Biochemist: A lone aspartate is the only acidic residue in this site on a bacterial CHRD domain-containing protein.

The target sequence is: MNPGQGIICYDVSAMSIGEVTGVHIHEAPAGVNGPVVVGLTFGSGCVTVDRDLAKDILKNPSDYYINVHTAEFPAGAIRGQLNK

The starting minibinder, 75 residues long, is: MKFKIEKKTLSNGNHYFSGRFSKPDGSAPYFHDFHVTKKGIYIEIHLMIFLSEKDRKEARKEFEKAKRKFLKELQ

In silico complex, binder last:
């Protein structure tokens, strides 16, 4: 086990959303688009990320959002800003 | 271990649920978003961030139990 890493576990589910093409965490405040910082997979899973990134998300969740992309809406069908 | 749940009904009629796992020392926060729309379409996103394996195992177990209970109460 590497103690210098953070782990992000997730469950993403949706009904009647169409074909999902991607799920990501982006870095930006509300109302602003930002770059992908974590790649996720639709469904359930865990990913290992840099410990400093994990700490920043925990300290400043409002600077990050999760986005679900679909074939019909490649820029994103659903966006949710993280909150404390 | 405690799992706290906060519930809001948004101005558009959707339900927003936020869950928070806490240890007695207040560490190991996580995020839980859950939306139910008027058309029966819902999107459920749960995100948990862990800095230790012990916290991950404990939080995941408690979160799954609380999530199932919460979804039953919504129906």
């Amino acid at each position: 086990m590497n103690p210098g890493q953070g782990i992000i576990c997730y469950d993403v589910s949706a009904m009647s959303i169409g074909e999902v093409t991607g799920v990501h965490i982006h870095e930006a405040p509300a109302g602003v688009n930002g770059p992908v910082v974590v790649g996720l997979t639709f469904g359930s899973g865990c990913v290992t990320v840099d410990r400093d990134l994990a700490k920043d998300i925990l300290k400043n969740p409002s600077d990050y959002y999760i986005n679900v992309h679909t074939a019909e809406f490649p820029a994103g069908a659903i966006r949710g800003q993280l909150n404390k | 271990m405690k799992f706290k749940i906060e519930k809001k009904t948004l101005s558009n009629g959707n339900h927003y649920f936020s869950g928070r796992f806490s240890k007695p020392d207040g560490s190991a926060p996580y995020f839980h978003d859950f939306h139910v729309t008027k058309k029966g379409i819902y999107i459920e996103i749960h995100l948990m961030i862990f800095l230790s394996e012990k916290d991950r195992k404990e939080a995941r177990k408690e979160f799954e139990k609380a999530k199932r209970k919460f979804l039953k109460e919504l129906q």

How do they meet?

Structural biologist: That aspartate, target D11, forms a salt bridge with binder R60. The binder's fourth strand pairs with the target's backbone from I7 to M15. All structures and binding outcomes here are computed, not measured. Each candidate changes the parent, meaning the best binder so far.

Biochemist: Take R to Y at position 20 and L to R at 47. R20 hydrogen-bonds to target K84, and L47 rests against target I8, I25 and L82. Positive, negative or null for affinity?

Structural biologist: Negative, most likely. No reliable bound arrangement is predicted. Burying a charge among hydrophobic residues is the probable cause, though neither change is tested alone.

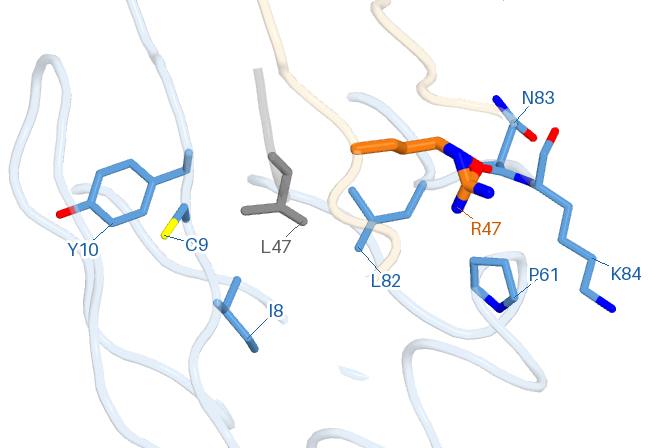
L to R at position 47, with the old side chain gray, the new one orange, and target residues including I8 and L82 blue. Here and below, any dashes link polar atoms that lie close in one sampled model; the description keeps to bonds found in a majority of the models.

Biochemist: Try D to F at position 33, in the third strand, and F to D at 50, in a loop. D33 grazes target Q81, and F50 pairs with target I7's backbone. True or false: this binds less well than the parent.

Structural biologist: False; it is predicted to bind far better, and becomes the parent. The binder shifts, F33 settles against target I66, G80, Q81 and L82, and D50 hydrogen-bonds to the backbone of target Q5, G6 and I7. Filling a hydrophobic patch and giving exposed backbone a polar partner may both help.

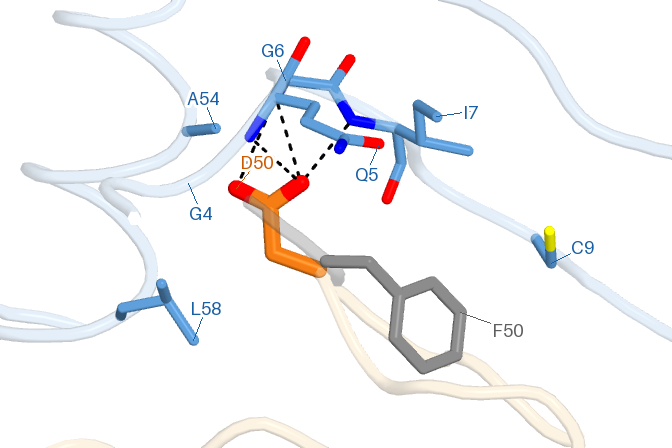
F to D at position 50, with target G4, Q5, G6 and I7.

Biochemist: Is F to I at position 31 with H to L at 46 an affinity gain? F31 touches target P61 and L82, and H46 lies against target D11.

Structural biologist: No, predicted affinity falls. I31 makes no lasting contact, and L46 keeps only its backbone bond. The two rings probably reach surfaces that the branched replacements miss.

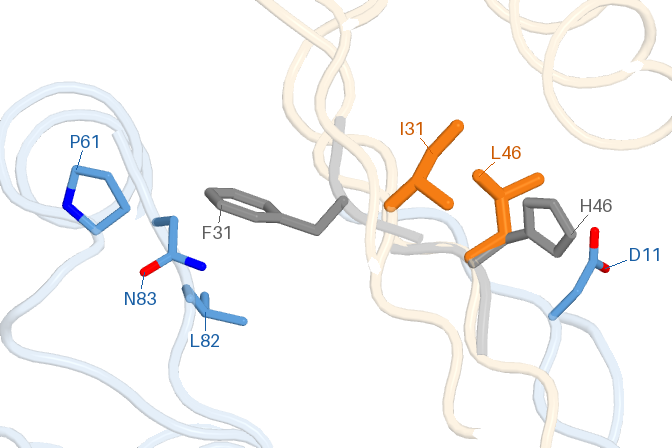
F to I at position 31 and H to L at 46, with target D11, P61 and L82.

Biochemist: Rate E to L at position 44 with M to F at 48. They pair with target S13 and C9 respectively, and M48 also leans on target C9 and Y10.

Structural biologist: Negative, by the prediction. Strand pairing survives, but F48 loses target Y10. Flexible methionine may fit there better than a rigid ring.

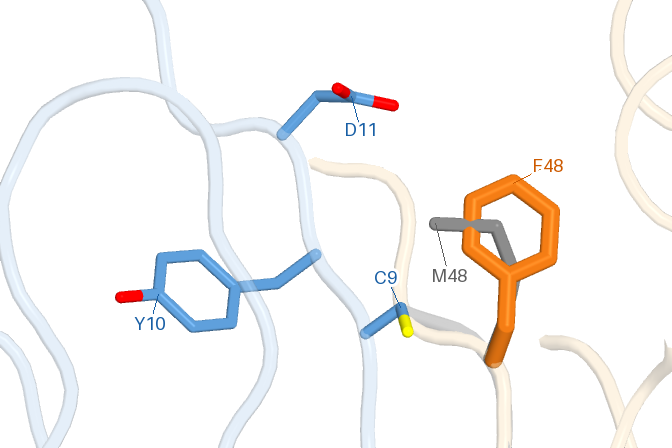
M to F at position 48, with target C9, Y10 and D11.

Biochemist: Consider R to F at position 20 and D to N at 50. R20 bonds to target N83 and K84, and D50 to target Q5 through I7. True or false: binding weakens.

Structural biologist: False; modelled binding is about the same, so the parent stays. F20 touches target K84, and N50 bonds only to target I7. The lost hydrogen bonds appear dispensable.

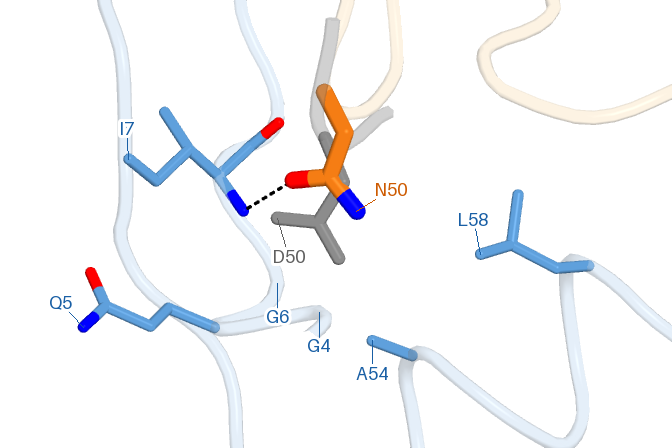
D to N at position 50, with target Q5, G6 and I7.

Biochemist: Does I to V at position 45 with I to L at 49 gain affinity? I45 touches target V12 and I66, and I49 touches target I8, A54, I57 and L58.

Structural biologist: No, predicted affinity is essentially unchanged. V45 keeps both partners, while L49 meets target G6, A54 and L58. Similar aliphatic side chains seem acceptable here.

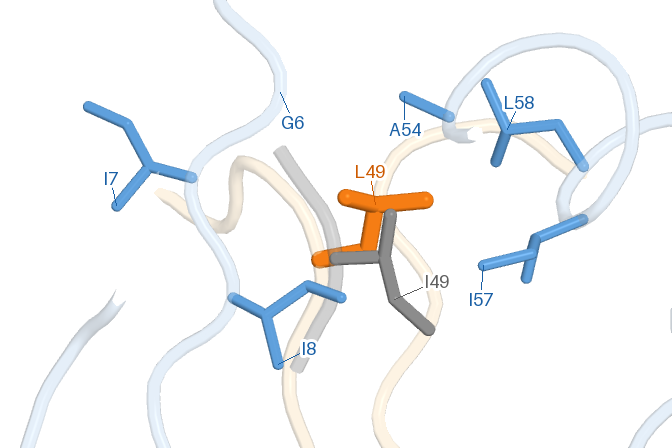
I to L at position 49, with target I8, A54, I57 and L58.

Biochemist: Rate F to M at position 33 with D to F at 50. F33 covers the patch around target I66 and L82, and D50 holds the target's G4 to G6 loop.

Structural biologist: Strongly negative, as modelled. The binder moves, M33 finds no steady partner, and F50 leaves the loop to lie on target I7 and C9. Both losses plausibly matter.

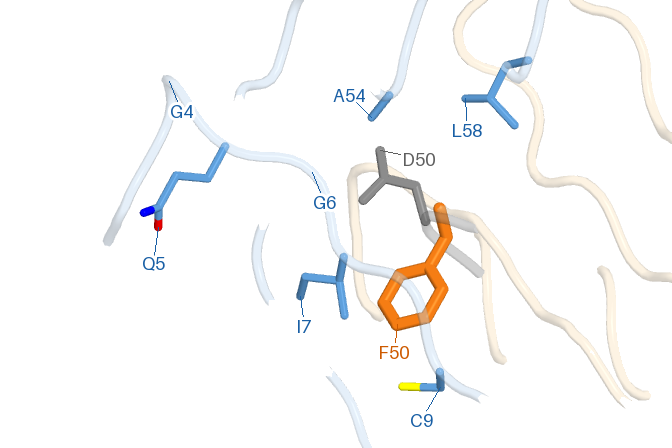
D to F at position 50, with target G4 through I7 and C9.

Biochemist: Now pair D to F at position 50, again replacing that loop contact, with F to Y at 17, which has no stable target contact. True or false: binding weakens.

Structural biologist: True, it is predicted to bind far less well. Y17 stays out of contact, F50 again leaves the loop, and binder F33 loses target Q81 and L82. That points toward position 50, where a phenyl ring cannot hydrogen-bond to exposed backbone.

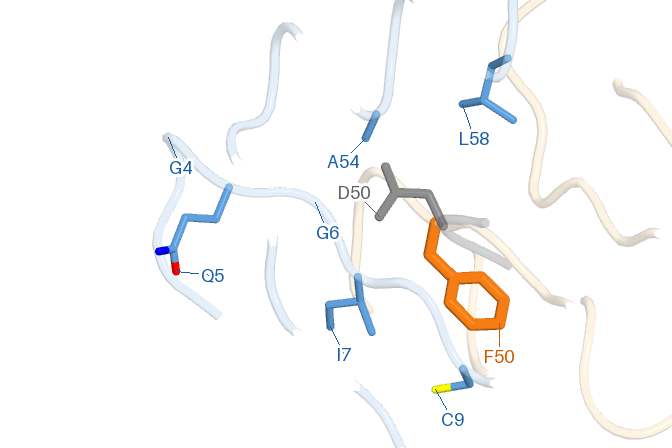
D to F at position 50, with target Q5, G6, I7 and C9.

Biochemist: Is A to R at position 28 with I to N at 45 a gain? A28, in a loop, shares a backbone bond with target L58, and I45 sits on target V12 and I66.

Structural biologist: No, computed affinity drops. R28 touches target K84 instead, and binder D50 loses target G4 and Q5. N45 keeps its hydrophobic neighbours, which probably suit an amide poorly.

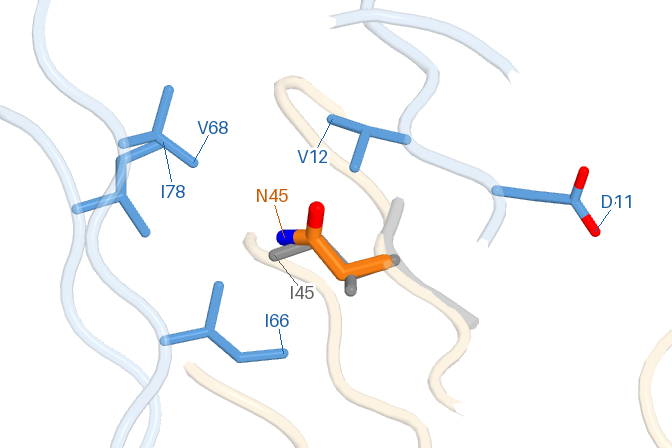
I to N at position 45, with target V12, I66 and V68.

Biochemist: Rate R to P at position 56 with R to E at 60, both in the binder's helix. R56 brushes target C9, and R60 makes the salt bridge.

Structural biologist: The prediction is strongly negative. The bridge disappears and the binder shifts, bringing E60 against target C46, which P56 scarcely reaches. Proline may disrupt the helix, and glutamate may be repelled by target D11.

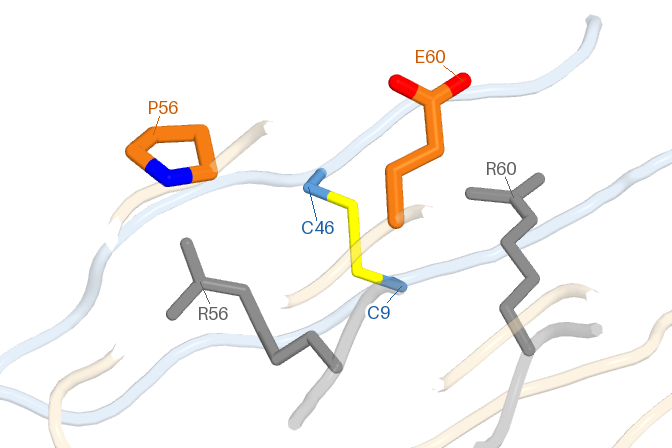
R to P at position 56 and R to E at 60, with the old binder overlaid on the new pose beside target C9 and C46.

Biochemist: Take R to N at position 20 and I to Y at 43. R20 holds target N83 and K84, and I43 touches target A14, I17 and I78. True or false: binding weakens.

Structural biologist: False; it is expected to bind about as well, and the parent stays. N20 still reaches both partners, and Y43 keeps target A14 and I78, suggesting room for a ring.

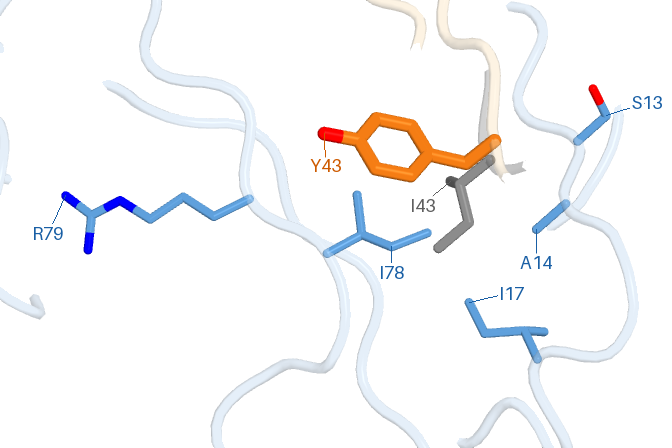
I to Y at position 43, with target A14, I17 and I78.

Biochemist: Is F to A at position 33 with L to M at 47 a gain? Both touch target I66 and L82, and L47 also reaches target I25.

Structural biologist: No, it reduces predicted affinity. A33 has no lasting contact, while M47 meets target I8, I25 and L82. Uncovering the patch beneath the ring is the likelier cause.

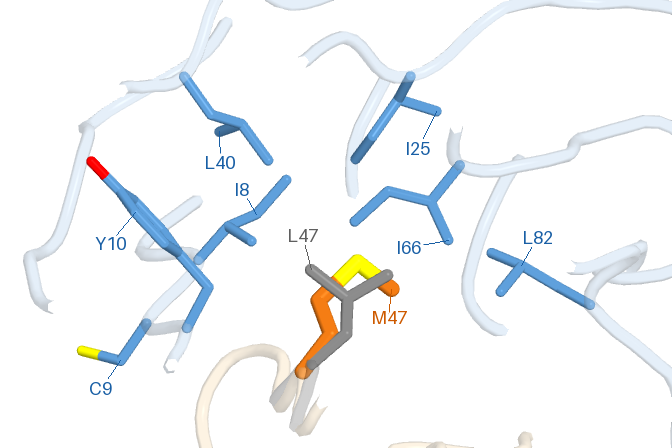
L to M at position 47, with target I8, I25 and L82.

Biochemist: Rate F to L at position 17 with Y to W at 42. F17 has no steady partner, and Y42 only pairs with target M15's backbone.

Structural biologist: Positive, by the prediction, making this the parent. W42 keeps that bond and spreads over target S13, A14 and M15. L17 makes no lasting contact, so the larger ring is the more plausible contributor.

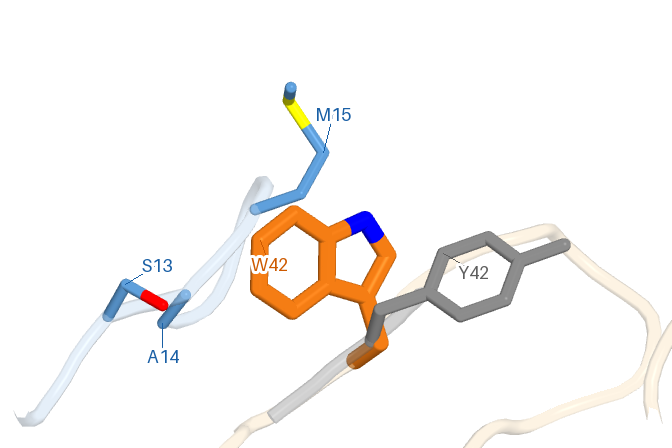
Y to W at position 42, with target S13, A14 and M15.

Biochemist: Try W to A at position 42 with D to F at 50. W42 covers target S13 to M15, and D50 holds target G4 to I7. True or false: binding weakens.

Structural biologist: True, modelled binding is weaker. A42 keeps only its backbone bond, and F50 touches target G6 and L58 without hydrogen bonds. Both ends of the paired strand probably loosen.

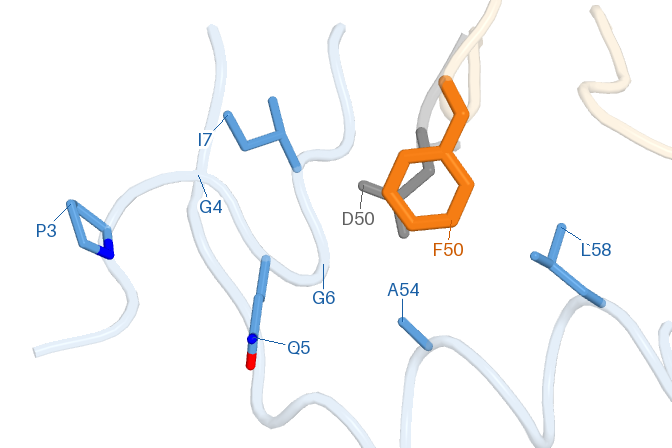
D to F at position 50, with target G4 through I7 and L58.

Biochemist: Is H to R at position 35 with I to E at 41 a gain? H35 rests on target I78, and I41 on target S16 and I17.

Structural biologist: Yes, predicted affinity improves, and this becomes the parent. R35 keeps target I78 and hydrogen-bonds to target A77's backbone, while E41 touches only target S16. Arginine's longer reach may help, though the changes are not separated.

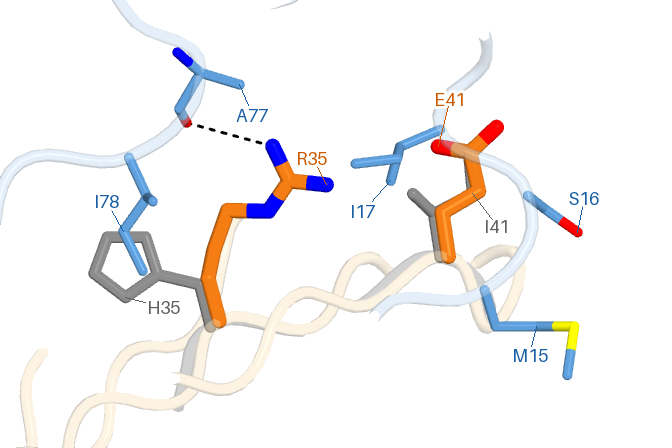
H to R at position 35 and I to E at 41, with target S16, I17, A77 and I78.

Biochemist: Rate Y to I at position 16 with M to F at 48. Y16, in the second strand, skims target I78, and M48 lies on target C9 and Y10.

Structural biologist: Negative, as computed. I16 has no steady partner, and F48 again loses target Y10, supporting the idea that methionine fits better there.

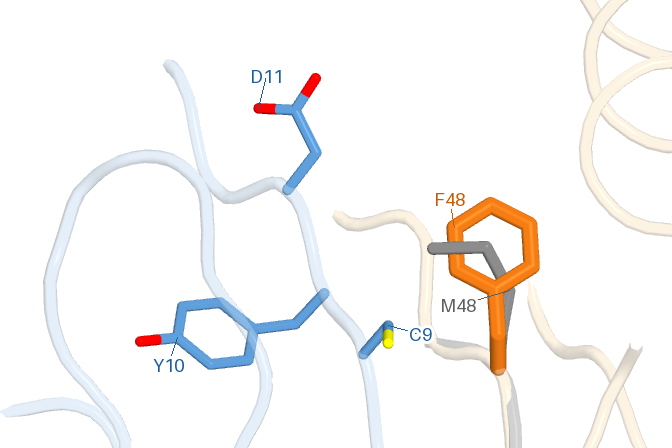
M to F at position 48, with target C9, Y10 and D11.

Biochemist: Which candidate is best overall?

Structural biologist: The one carrying L17, F33, R35, E41, W42 and D50. It is predicted to bind far better than the start, with a confidently modelled interface.

Its sequence is: MKFKIEKKTLSNGNHYLSGRFSKPDGSAPYFHFFRVTKKGEWIEIHLMIDLSEKDRKEARKEFEKAKRKFLKELQ

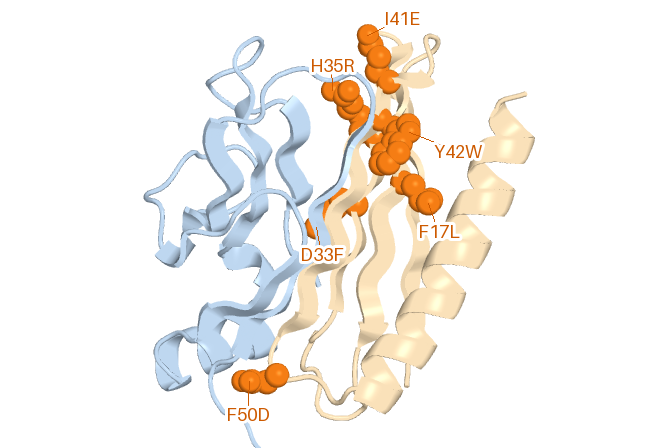
The final complex, with the target pale blue, the binder pale orange and the changed side chains as orange spheres.

Biochemist: What does this target want from a binder?

Structural biologist: The predictions favor a strand paired with target I7 to M15, with hydrophobic side chains at binder positions 43, 45, 47 and 49 and methionine at 48. They favor phenyl rings at 31 and 33 beside target L82, tryptophan at 42, and aspartate or asparagine at 50 facing the target's backbone. Arginine appears suited to 35, near target A77, and to 60, opposite target D11. Because the changes come in pairs, individual blame is inferred, but the predictions argue against phenylalanine at 48 or 50, losing the ring at 33, polar or charged residues at 45 and 47, and proline at 56 combined with an acid at 60.